Client: Which surface of the target does the binder cover? The target is a nuclear transport factor 2 family protein from a Solirubrobacterales bacterium.

Target sequence: MSEENVNAAMTPPERELIANLQRMFDAYNRGDFDLVGEFVDPDVELVTIDRLTELRGVDEFRAWLEPTTVDTVAAELEQFEVAGNNVLVRHFNRGRGLRSGISHEIHFWAVWTFNEAGLVTRCVGFRDDQEANAREAAGLSE

Starting binder, a 63-residue minibinder: MEPISPEDKKKLFELMAKYHKEAYSENPDKEKLEKYENEIVEFGKKIGIGDKDVIFFLWRYKD

Predicted structure:
Amino acid sequence: MSEENVNAAMTPPERELIANLQRMFDAYNRGDFDLVGEFVDPDVELVTIDRLTELRGVDEFRAWLEPTTVDTVAAELEQFEVAGNNVLVRHFNRGRGLRSGISHEIHFWAVWTFNEAGLVTRCVGFRDDQEANAREAAGLSE
Amino acid sequence: MEPISPEDKKKLFELMAKYHKEAYSENPDKEKLEKYENEIVEFGKKIGIGDKDVIFFLWRYKD
């Protein structure tokens, strides 16, 4: 039902961008990180939350998404807004620490930028309390 | 929204490396992992990073 409402408001090219993200994160949730890398441009850039790190290239992008000290990660894409080649997404991730067994949940925003081939060229992460900054970065603020 | 200084990032990454080393040891000590995680969260708080954000980064930290 929620996807129906979003699809009714968007053009077919816009829906395809969202579908690409959904397919990429379906692969992520299955642990298929080689497939995840096929959704991004070879020169993809990733800026993590708070600019703690900035990564470039498909190998670094794939490695970043593959968790290291967490036992289980489930990623959900909760909200989508398209502006040109940018998609603003609210993410919800759940995980459990690899050795501690302690569960954590996080909401955050990300702006995903695509080229004309439908490959991701840039992803910039924002804290959940930085929605306004994420919207501005996506070109959605007025 | 102050930029995180290079010195603070270095300290944060040193704390994360300590956690990572214990987490990937042959027989990880759960009490050490909890202690190191708390140190990471407390330092993140001191430099303006939320608890959940710093844990999210820790989960993907690689040396």

Consultant: It covers the target's loops around Leu52, Thr69 and Arg99, the helical Trp64, and a strand carrying His104 and Ile106. Every structure and outcome here is a prediction, with no measured affinity behind it.

Client: What does His20→Val/Phe57→Asn do, in the binder's first and third helices?

Consultant: The predicted effect is negative. His20 rests against the target's Thr69, and Phe57 against its Leu52, Thr53 and Trp64, but the variant has no reliable placement. Either lost ring could be responsible, and the starting binder remains the working design.

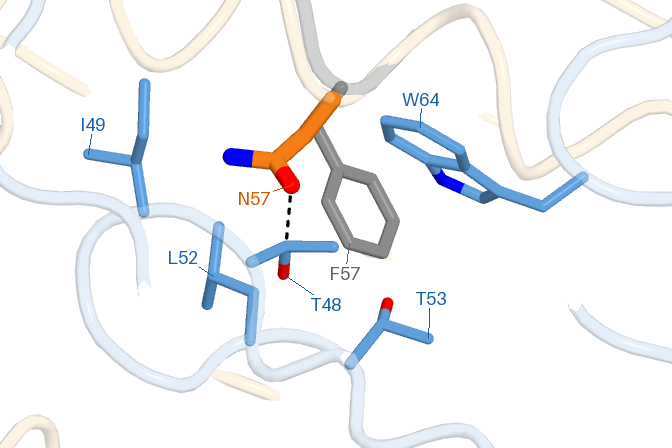
Phe57→Asn near the target's Leu52, Thr53 and Trp64, with the old side chain gray, the new one orange and target residues blue. Each close-up shows one of several predicted models, with close polar atoms joined by dashes; the description keeps to bonds found in a majority of the models.

Client: And Tyr19→Glu, in the first helix?

Consultant: Strongly negative in the prediction. The binder's tyrosine lies against the target's Thr69, and with glutamate the binding mode becomes uncertain. A charged side chain is probably a poor substitute for that broad ring.

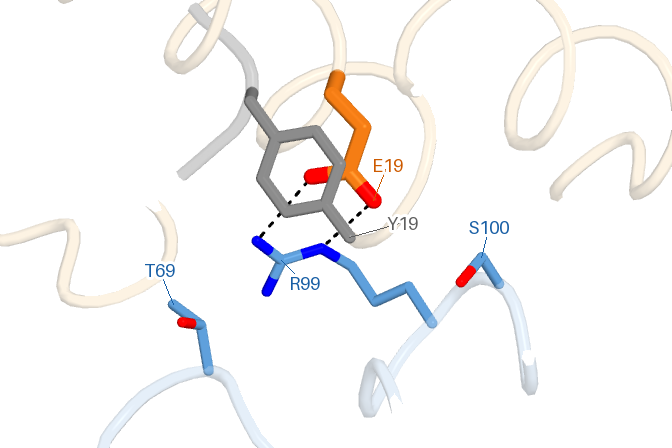
Tyr19→Glu with the target's Thr69, Arg99 and Ser100.

Client: How does Arg60→Ala fare, late in the third helix?

Consultant: It has a negative predicted effect. Arg60 hydrogen-bonds to the target's Tyr28 and the backbone of Trp64, and also leans on Trp64. Alanine is presumably too small to reach them, and no dependable pose emerges.

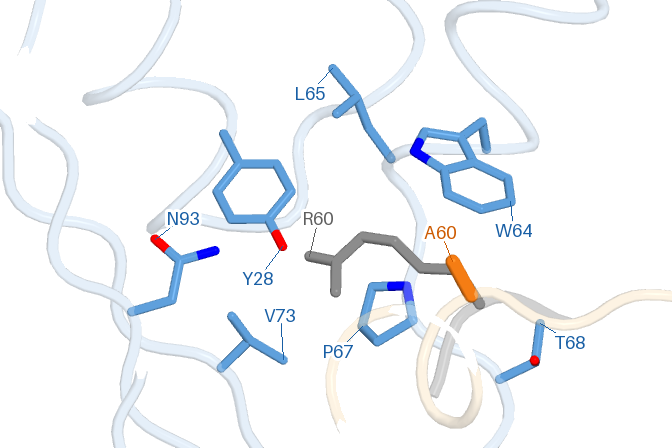
Arg60→Ala with target residues including Tyr28, Trp64 and Leu65.

Client: What about its neighbor, Trp59→Lys?

Consultant: The predicted effect is very negative. Trp59 makes backbone hydrogen bonds with the target's Thr68 and Thr69, and nestles against Val70, Arg94, Gly95 and His104. The lysine variant cannot be placed with confidence, likely because a thin, charged chain cannot fill the ring's space.

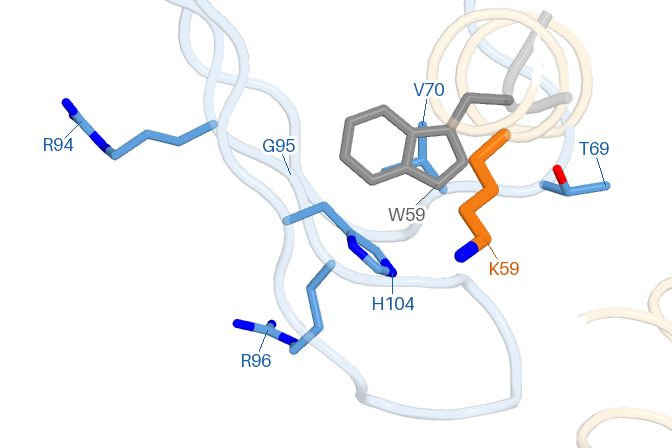
Trp59→Lys, laid onto the earlier design's pose, with the target's Thr69, Val70, Gly95 and His104.

Client: Suppose the change is Phe57→Arg.

Consultant: The predicted effect is positive, and this becomes the working design. Arginine keeps phenylalanine's contact with the target's Leu52 and Trp64, while adding hydrogen bonds to Thr48 and Thr53 and a salt bridge with Asp50. Its long stem and charged tip seem to suit this partly greasy, partly polar patch. Elsewhere, the binder's Lys52 gains a hydrogen bond to the target's Glu105 backbone, while its Leu12 and Ile49 leave the target's Leu52.

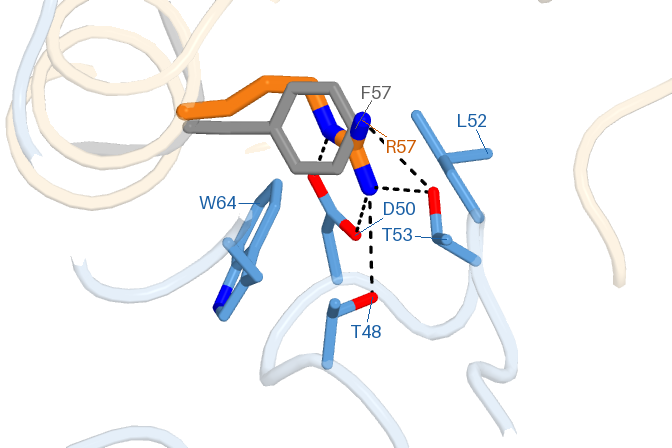
Phe57→Arg with the target's Thr48, Asp50, Leu52, Thr53 and Trp64.

Client: With Arg57 in place, what comes of Ile55→Lys in the same helix?

Consultant: A large negative effect is predicted. Ile55 sits against the target's His104, whereas the lysine design finds no convincing pose. The site may need a compact hydrophobic group beside that ring.

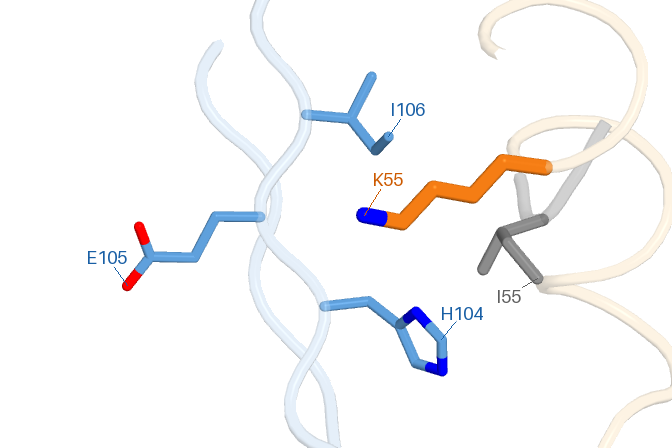
Ile55→Lys with the target's His104, Glu105 and Ile106.

Client: How about Tyr19→Asn?

Consultant: That comes out negative in the prediction. Tyrosine touches the target's Thr69, but asparagine makes no lasting contact with the target. Since neutral asparagine and charged glutamate both lose ground, the missing ring is a likelier cause than charge alone.

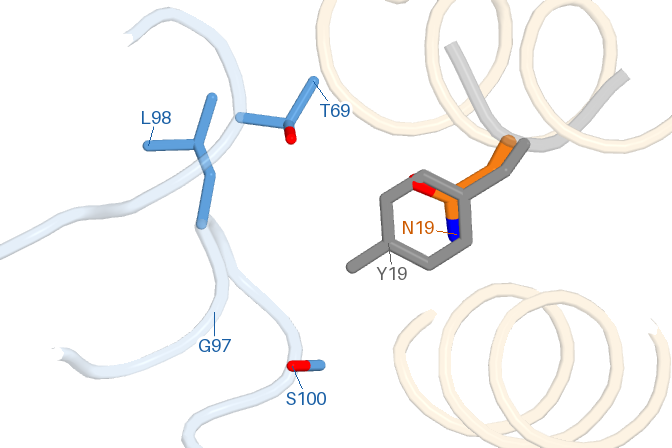
Tyr19→Asn with the target's Thr69, Gly97, Leu98 and Ser100.

Client: What happens with Arg57→Val/Lys62→Tyr, which reaches into the binder's tail?

Consultant: Together they have a strongly negative predicted effect. Valine cannot supply Arg57's salt bridge or side-chain hydrogen bonds, and tyrosine replaces a lysine that bonds to the target's backbone at Ala63 and Glu66. The pose is unresolved, and the blame cannot be divided.

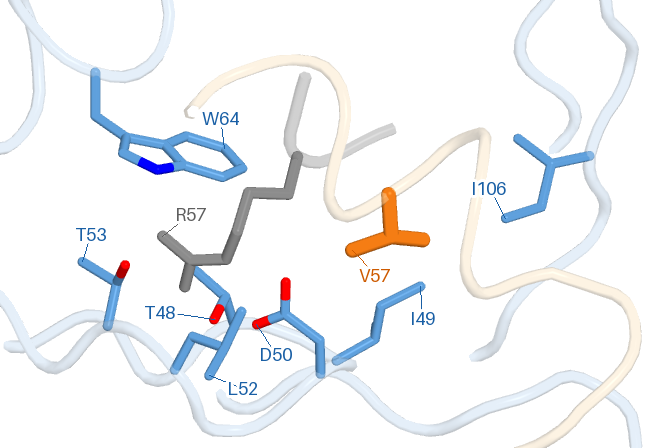
Arg57→Val with target residues including Thr48, Asp50, Thr53 and Trp64.

Client: And Ile4→Asn/Glu37→Ser, in the opening loop and second helix?

Consultant: The prediction is sharply negative, with no trustworthy arrangement of the complex. In the working design, Ile4 touches the target's Leu52 and Glu37 hydrogen-bonds to its His104. Asparagine is less hydrophobic and serine has less reach, so either could matter.

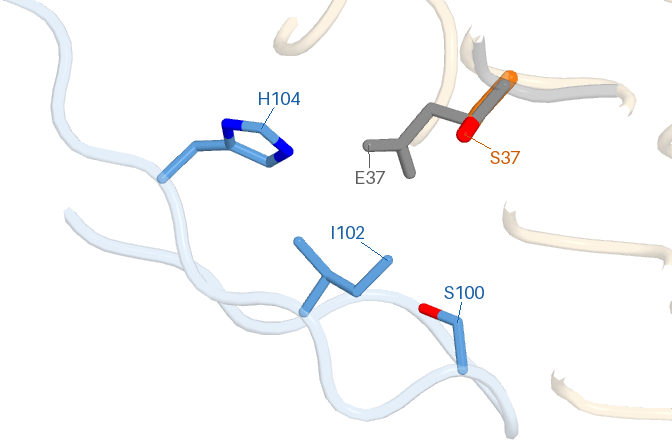
Glu37→Ser, laid onto the earlier design's pose, with the target's Ser100, Ile102 and His104.

Client: Does Glu34→Asp, also in the second helix, make a difference?

Consultant: Yes, its predicted effect is negative. Both side chains touch the target's Ile102, so the contacts do not explain it. Aspartate's lower tendency to form helices is one possibility.

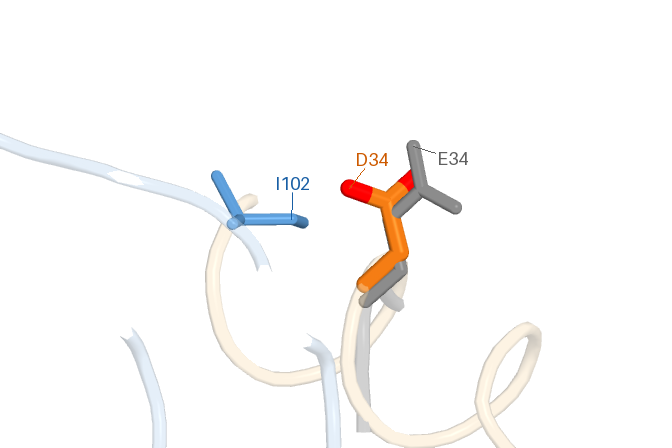
Glu34→Asp beside the target's Ile102.

Client: What of Lys9→Arg, in the first helix?

Consultant: The predicted effect is about neutral, so Lys9 stays. Both residues hydrogen-bond to the backbone of the target's Leu52, although arginine gives up lysine's packing there. Either long, positive side chain appears able to serve.

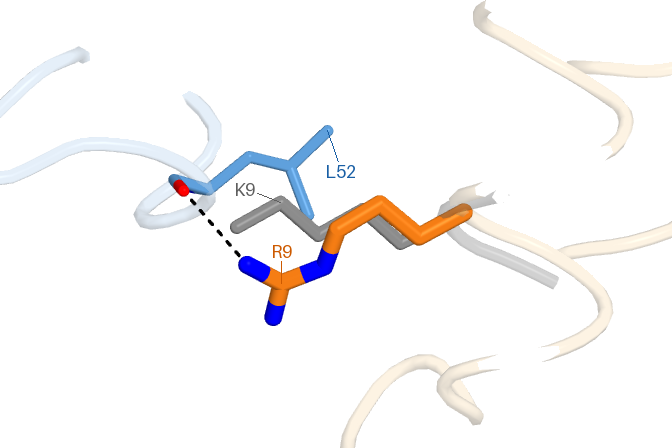
Lys9→Arg beside the target's Leu52.

Client: Where does Arg57→Phe/Lys62→Asn land?

Consultant: Far on the negative side, as predicted effects go, and without a credible pose. Phenylalanine cannot make Arg57's polar bonds, and asparagine may be too short for Lys62's bonds to the target's backbone. The starting binder does have a modelled interface with Phe57, which suggests that losing Lys62 contributes.

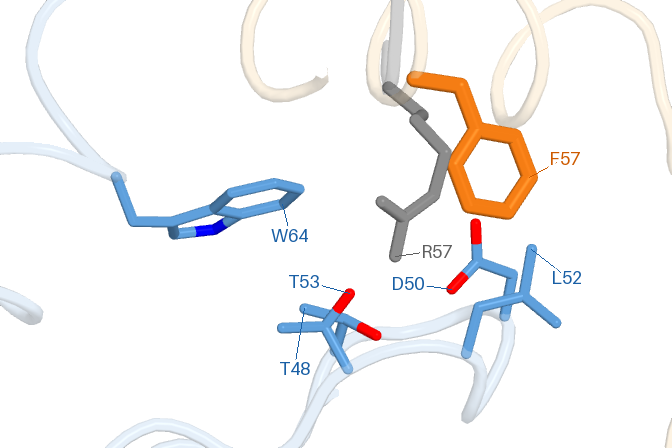
Arg57→Phe, laid onto the earlier design's pose, with the target's Thr48, Asp50, Thr53 and Trp64.

Client: What if the first helix takes Lys9→Leu/Tyr19→Pro?

Consultant: A heavily negative effect is predicted, and the binder's position is left in doubt. Leucine's side chain cannot hydrogen-bond to the target's Leu52 as Lys9 does. Proline removes the ring beside the target's Thr69 and may distort the helix, though this design cannot separate the causes.

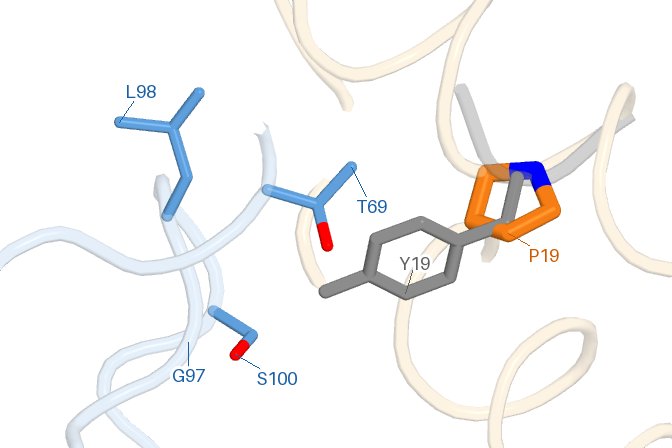
Tyr19→Pro, laid onto the earlier design's pose, with the target's Thr69, Gly97, Leu98 and Ser100.

Client: And Asp53→Glu/Arg60→His, both in the third helix?

Consultant: The predicted effect is strongly positive, and both changes join the working design. Asp53 touches only the target's Arg127, while the longer glutamate also reaches Ile49 and Ile106. His60 gives up arginine's hydrogen bonds but fits against the target's Trp64, Leu65 and Pro67. Given the alanine result, position 60 may need enough bulk for packing more than it needs those bonds. Neither change can be credited alone.

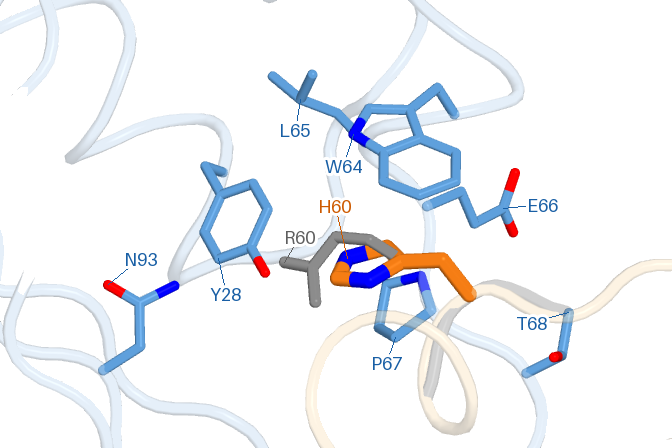
Arg60→His with target residues including Tyr28, Trp64, Leu65 and Pro67.

Client: From there, how does Phe56→Tyr/Trp59→Leu do?

Consultant: The pair has a negative predicted effect. Phe56 lies against the target's Ile49, Ile106 and Phe108, whereas tyrosine keeps Ile106 and otherwise meets Trp64 and His104. Leu59 retains Val70, His104 and backbone bonding to Thr69, but loses Asn93, Arg94, Gly95 and the bonds to Thr68. The binder's Tyr19 and His20 also leave Thr69. The added hydroxyl, the smaller leucine or both may loosen the fit.

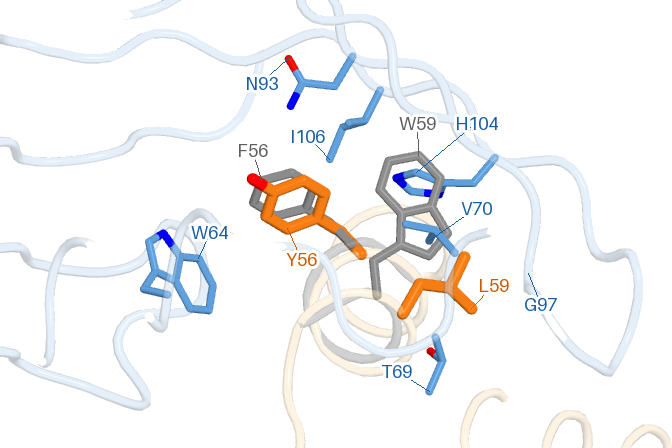
Trp59→Leu and Phe56→Tyr with target residues including Trp64, Thr69, Val70, His104 and Ile106.

Client: What about Leu33→Trp, in the second helix?

Consultant: Its predicted effect is severely negative. Both residues contact the target's Arg99 and Ser100, and the binder's Ala23 even gains a backbone hydrogen bond to Arg99. However, the binder's Met1, His20 and Glu34 lose touch with the target's Asp50, Thr69 and Ile102, respectively. The bulky ring may nudge the binder out of position.

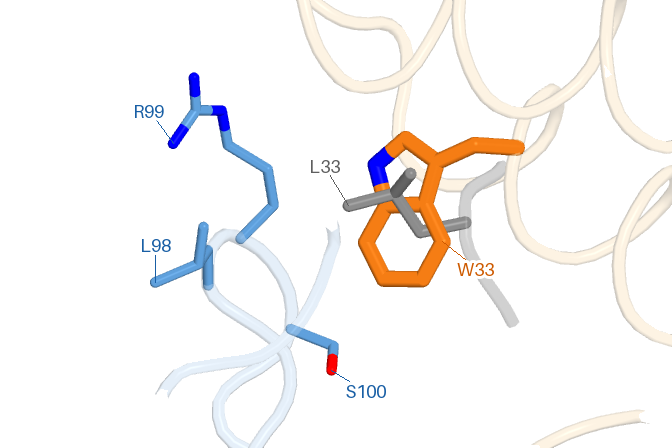
Leu33→Trp with the target's Leu98, Arg99 and Ser100.

Client: And Pro28→Ala, in the loop between the first two helices?

Consultant: Here the predicted effect is positive, and Ala28 enters the working design. Alanine touches the target's Arg99 just as proline does, and the binder's Trp59 loses a backbone hydrogen bond to Thr69, so the contacts offer no explanation. Perhaps a less constrained loop settles more easily.

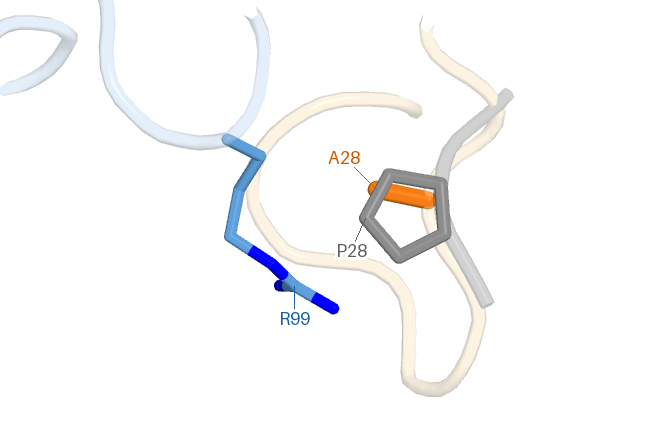
Pro28→Ala beside the target's Arg99.

Client: How does Arg57→Lys compare?

Consultant: Negative in predicted effect, despite the shared charge. Lysine hydrogen-bonds to the target's Thr53 and touches Asp50, but loses the salt bridge, the Thr48 bond and the packing with Leu52 and Trp64. Arginine's broad, flat tip can probably engage more partners at once.

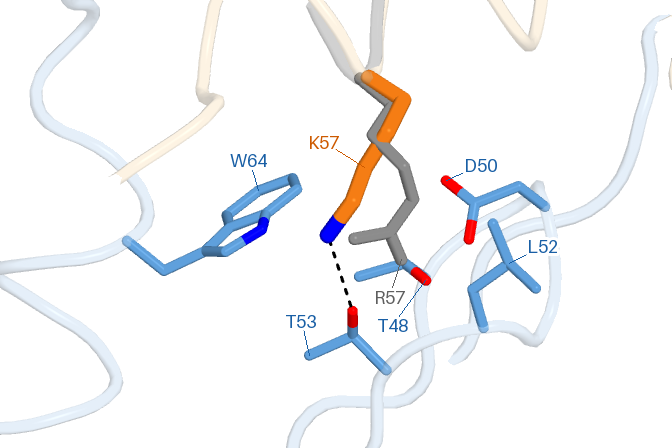
Arg57→Lys with the target's Thr48, Asp50, Leu52, Thr53 and Trp64.

Client: So which design is best overall?

Consultant: The one carrying Pro28→Ala/Asp53→Glu/Phe57→Arg/Arg60→His. Its modelled interface is confident, and the predicted effect relative to the start is strongly positive.

Final sequence: MEPISPEDKKKLFELMAKYHKEAYSENADKEKLEKYENEIVEFGKKIGIGDKEVIFRLWHYKD

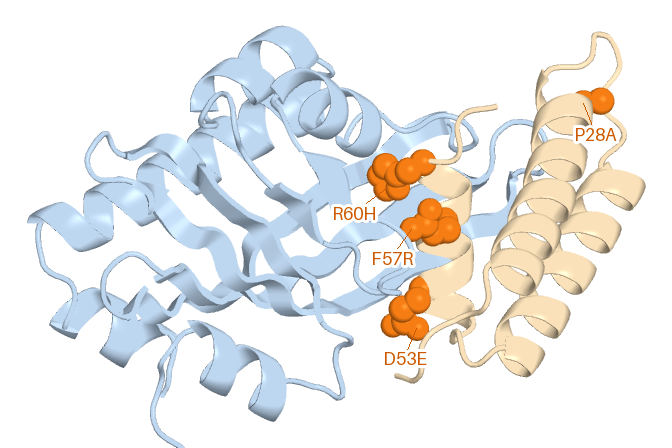
The whole final complex, with the target pale blue, the binder pale orange and side chains that differ from the start as orange spheres.

Client: What does this target want from a binder?

Consultant: The predictions favor an interface centered on the binder's third helix. They prefer arginine at 57, spanning the target's Thr48, Asp50 and Thr53 while packing on Leu52 and Trp64. Tryptophan suits 59, with its ring by Val70 and His104 and its backbone bonded to Thr68 and Thr69. Hydrophobic Ile55 is preferred beside His104, and Glu53 and His60 are favored as a pair. Phe56 and Lys62 look worth keeping, though each is changed only alongside another position.

Around that core, the predictions favor the binder's Tyr19 against the target's Thr69, a long positive side chain at 9, and glutamate at 34. Near the target's Arg99, they prefer alanine at 28 and leucine at 33. They argue against lysine at 55, 57 or 59, smaller polar residues at 19, alanine at 60, aspartate at 34 and a bulky ring at 33.